Side-chain swaps in a nanobody against an antibiotic biosynthesis monooxygenase

The target is an antibiotic biosynthesis monooxygenase from Actinomycetes: MTEVSTVAVIIAKPGSSAEVERALRDLVEASHAEPGCLHYSLHRGLPDPNLFFTVEKWGSQGDLDAHLGSSHVAAALTAAGTLLAAPPNIMPAEPLTVGDPDKGVF

The starting nanobody, numbered sequentially along its chain: QVQLQESGGGLVEAGGSLRLSCLGSGLTEPFLWNGWFRQAPGKEREFVASIVWRSGSTNYADSVKGRFTISRDNAKNTVYLQMSSLKPEDTAVYYCAGLGGSEGGVWGQGTQVTVSS

All structures and binding outcomes here are computed predictions, not measurements.

1. The first swap is L32W, in CDR1, where the leucine rests against target L68, I90 and P92. Modeled against the target, the variant shows a large loss in predicted affinity. The tryptophan keeps L68 and P92 but gives up I90, suggesting that its double ring is too bulky for this nonpolar patch. The starting design remains the current lead.

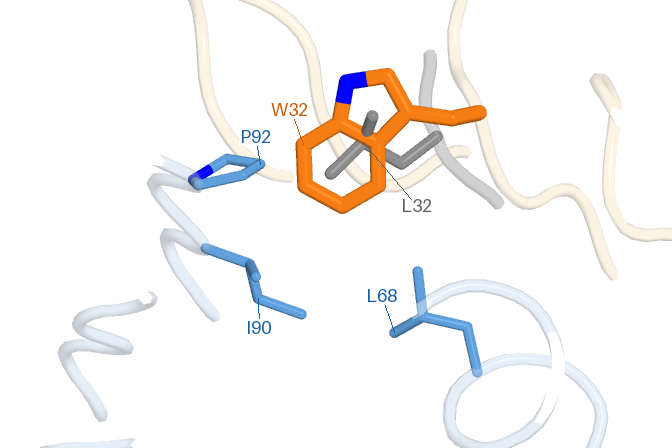
L32W beside target L68, I90 and P92, with the old side chain in gray, the new one in orange and target residues in blue. Here and below, any dashes link polar atoms that lie close in one sampled model; the text follows the consensus of the predictions, so the two can differ.

2. L99W replaces a CDR3 leucine that lies against target P87, P88 and I90. When it is modeled, the complex is destabilized. The tryptophan keeps both prolines and hydrogen-bonds to the P88 backbone, but loses I90, while binder R45 leaves target T82. The larger ring may disturb the fit more than one bond can repay.

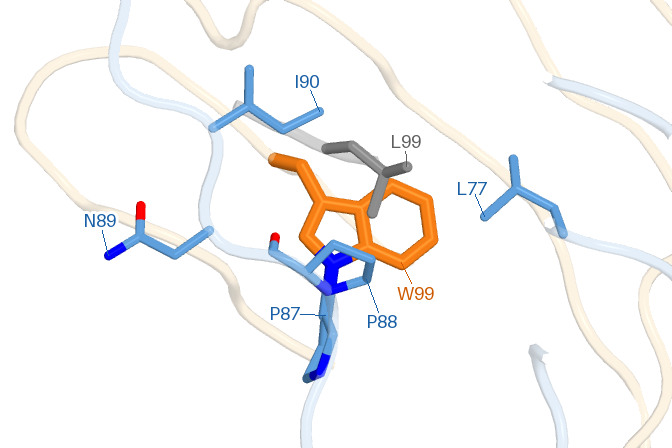
L99W with target L77, P87, P88, N89 and I90.

3. S102R changes a CDR3 serine that has no lasting contact with the target. The variant behaves as an improved binder in the prediction. The arginine finds no steady partner either, although a backbone hydrogen bond appears between binder F47 and target T78. The effect may be indirect, and the contacts do not establish its cause. S102R is carried forward in the current lead.

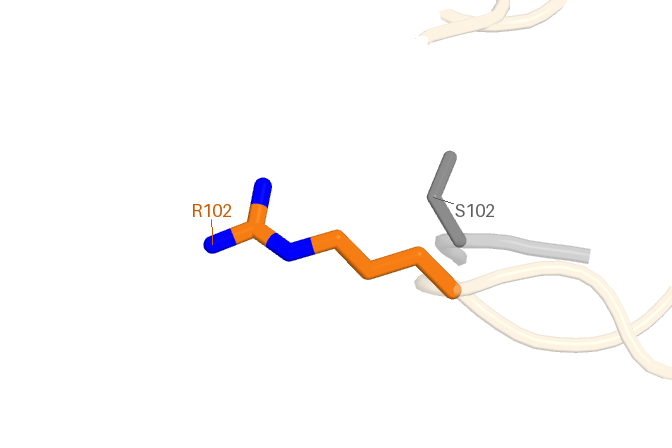
S102R, with no target residue close enough to be drawn.

4. G105L adds a side chain to a CDR3 glycine that only grazes target P87 and P88. With this swap, the predicted interaction is severely undermined. The leucine meets P88, and binder N59 bonds to the backbone of target G69, but binder R45, R54 and L99 lose their packing against target T82, D65 and L77, respectively. Added bulk here may push the nanobody out of position.

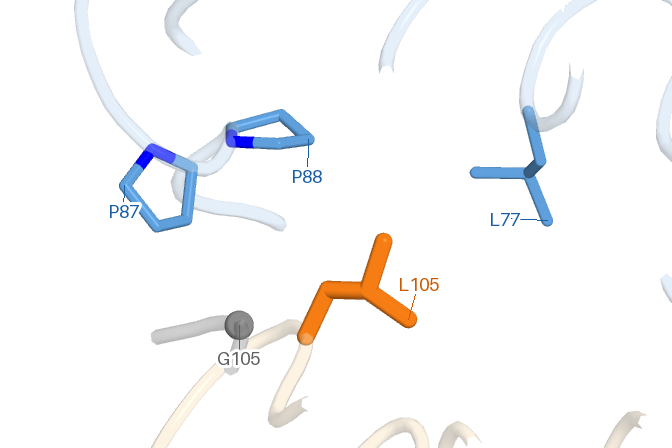
G105L with target L77, P87 and P88.

5. G100H replaces another CDR3 glycine, this one in faint contact with target I90. The computed result is a large loss in affinity. Histidine engages I90 no better, while binder R45 loses target T82 and binder F47 loses its bond to target T78. The loop may depend on the small size or backbone freedom of glycine.

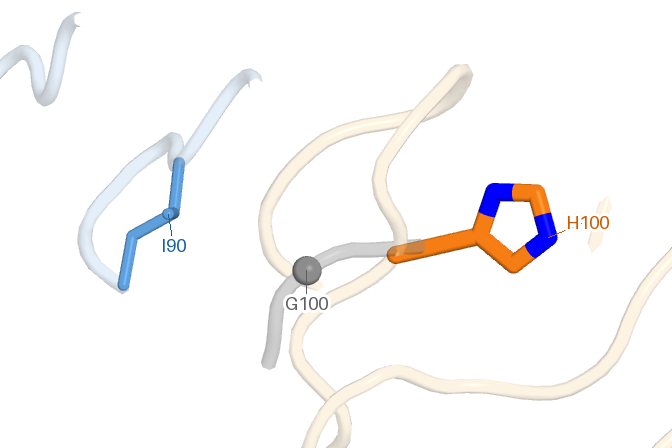
G100H beside target I90.

6. G105P returns to the glycine that skims target P87 and P88. When the proline is modeled, the complex is destabilized. It touches target P87 and N89, and binder E44 takes over from R45 at target T82, but the binder's F47 bond to target T78 and its L99 contact with target L77 disappear. With both leucine and proline faring worse, this position probably needs to stay small and flexible.

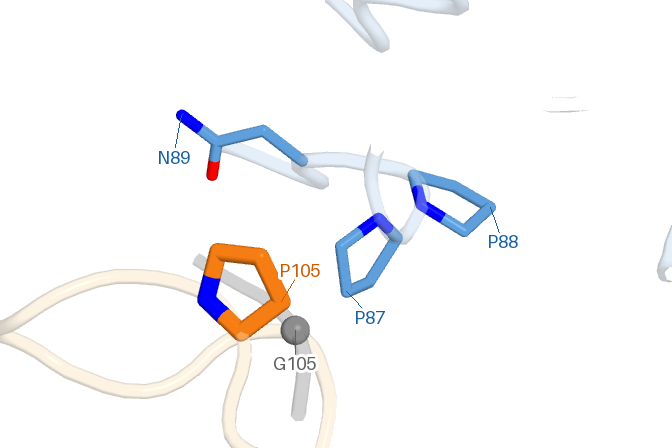
G105P with target P87, P88 and N89.

7. W33Y alters a CDR1 tryptophan that covers target L68 and L77 and, in the current lead, hydrogen-bonds to the L68 backbone. The variant is predicted to be a compromised binder. Tyrosine still reaches both leucines but lacks that bond, and a new one from binder N59 to target G69 does not make up for the change. Tryptophan likely suits the site by combining a broad nonpolar face with a well-placed NH donor.

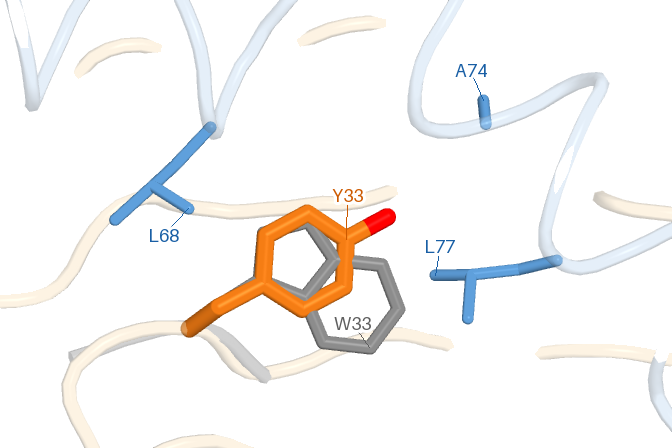
W33Y with target L68, A74 and L77.

8. L99N puts a polar amide where the leucine now touches target L77 and I90. Due to this swap, the modeled interaction is undermined. Asparagine stays against I90 and bonds to its backbone, but the surrounding contacts rearrange: binder L32, E44 and F47 gain partners, while binder W33 loses target L68 and binder F37 loses target L77. The cost may lie in this rearrangement, though no single contact accounts for it.

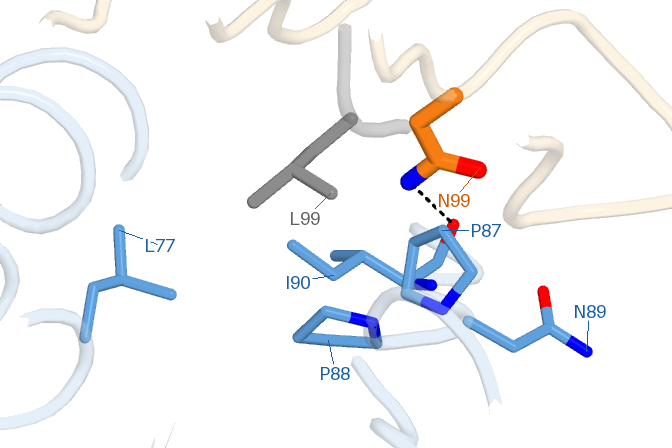
L99N with target L77, P87, P88, N89 and I90.

9. L32Y replaces the CDR1 leucine, which in the current lead leans on target P92. Set against the target, the variant shows a steep loss in predicted affinity. Tyrosine hydrogen-bonds to target Q61 and D65 and contacts L64, L68 and P92, yet binder R45 and R54 lose their packing against target T82 and D65. As with tryptophan, a large ring seems to fit poorly, however many local contacts it makes.

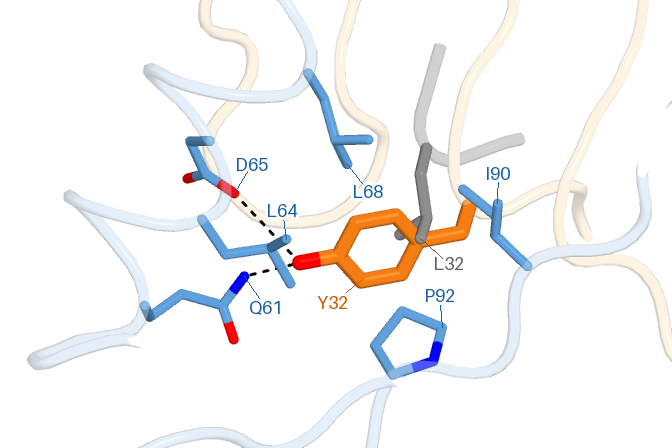
L32Y with target Q61, L64, D65, L68, I90 and P92.

10. V52E introduces a negative charge in CDR2, where the valine sits against target D65 and L68. When it is modeled, the complex is strongly destabilized. The nanobody shifts on the target, placing the glutamate against target A74 and L77, while binder L32 and W33 let go of target P92 and L68. A longer side chain repelled by the acidic D65 is a plausible cause.

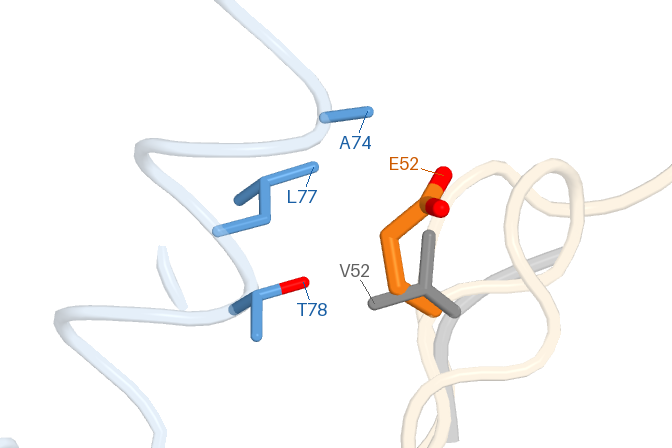
V52E with target A74, L77 and T78, the old binder laid onto the new pose.

11. R54L removes a positive charge from CDR2, where the arginine lies along target Q61 and D65. The variant is predicted to bind about as well as the current lead. Leucine keeps both contacts and gains a backbone hydrogen bond with D65, to which binder S55 also bonds. The charge appears dispensable, or these bonds compensate for it. The swap is not kept.

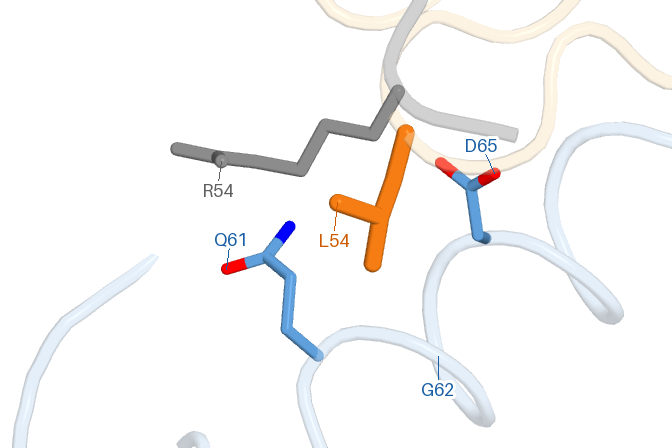
R54L with target Q61, G62 and D65.

12. R54Y puts an aromatic ring in place of the same arginine beside target Q61 and D65. The modeled interaction is essentially undisturbed. Tyrosine retains only Q61, while binder N59 gains a bond to the backbone of target G69. The position seems to tolerate quite different side chains, and the current lead keeps its arginine.

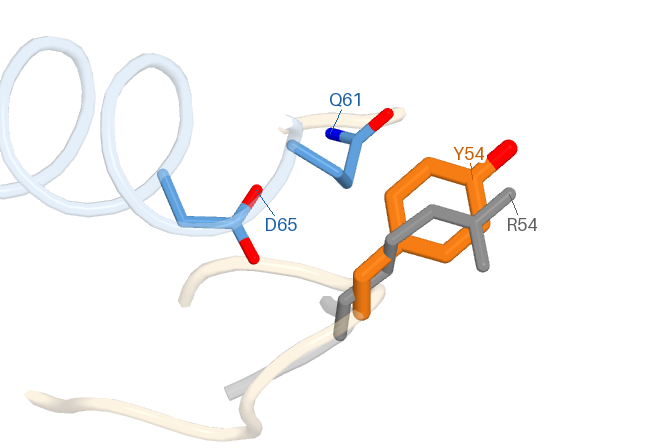
R54Y with target Q61 and D65.

13. L99D substitutes an acid for the leucine that touches target L77 and I90. The computed result is no appreciable change in affinity. Aspartate only brushes target P88, N89 and I90, but binder W33 moves from target L68 and L77 to P87 and P88, and binder L32 picks up I90. This repacking may offset the losses, though the contacts do not clearly explain why aspartate is tolerated when asparagine is not. The leucine stays.

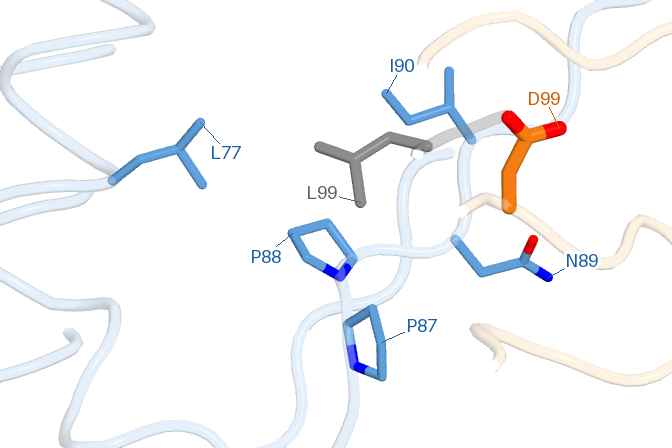
L99D with target L77, P87, P88, N89 and I90.

14. L32S shrinks the leucine that rests on target P92. When it is modeled, the complex is destabilized. Serine hardly reaches target L68 or P92, so it is probably too short and polar for this patch. Taken with the heavier losses from the aromatic rings, this points to a medium-sized nonpolar side chain at binder position 32.

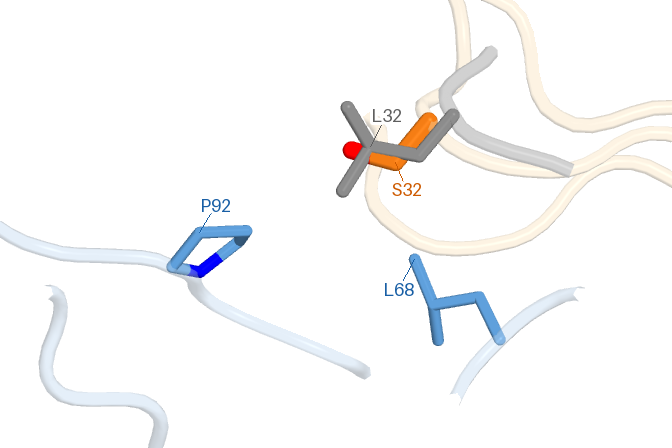
L32S with target L68 and P92.

15. V52T trades a methyl group for a hydroxyl on the valine that meets target D65 and L68. The variant behaves as an improved binder in the prediction. Threonine keeps L68 and hydrogen-bonds to D65. Binder R54 and S55 add backbone hydrogen bonds with D65, and R54 bonds to target Q61, although binder F47 loses its bond to target T78. Unlike glutamate, threonine preserves the shape of valine and offers the acid a donor, which likely explains the gain. V52T joins S102R in the current lead.

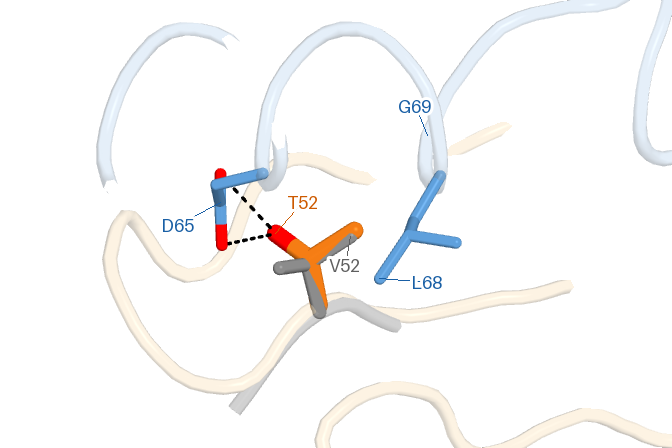
V52T with target D65, L68 and G69.

16. N59L replaces a CDR2 asparagine that hydrogen-bonds to the backbone of target S70. Due to this swap, the predicted interaction is reinforced. Leucine gives up the bond and settles against target S71, with no other contacts changing. The old bond may have been worth little, since an amide must shed water to form it, whereas burying nonpolar surface tends to pay. N59L is carried forward.

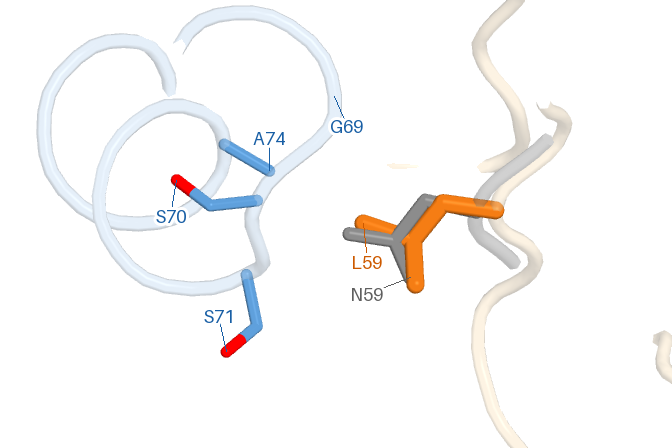
N59L with target G69, S70, S71 and A74.

The best design overall is S102R+V52T+N59L, predicted to bind far better than the start, with a confidently modeled interface: QVQLQESGGGLVEAGGSLRLSCLGSGLTEPFLWNGWFRQAPGKEREFVASITWRSGSTLYADSVKGRFTISRDNAKNTVYLQMSSLKPEDTAVYYCAGLGGREGGVWGQGTQVTVSS

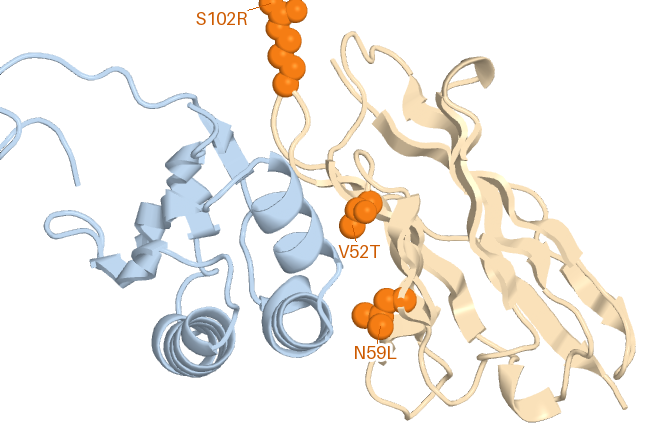
The whole final complex, with the target in pale blue, the binder in pale orange and the side chains of S102R+V52T+N59L as orange spheres.

For this target, the predictions favor a nonpolar core of well-matched size. Binder position 32 suits a leucine against target L68 and P92, and position 33 a tryptophan that spans target L68 and L77 and bonds to the L68 backbone. Binder L99 covers target L77 and I90, although aspartate is tolerated in its place. Framework residues F37, R45, F47 and W107 extend the interface over target A74, L77, T78, T82, P87 and P88, but their individual worth is untested.

Around target D65, the predictions favor hydrogen-bond donors: a compact threonine at binder position 52, supported by S55, with more freedom at position 54. They also favor leucine at binder position 59, against target S71, and arginine at 102, for reasons the contacts leave open. On the binder, they disfavor large rings or serine at 32, tyrosine at 33, glutamate at 52, tryptophan or asparagine at 99, and every replacement tried for the glycines at 100 and 105.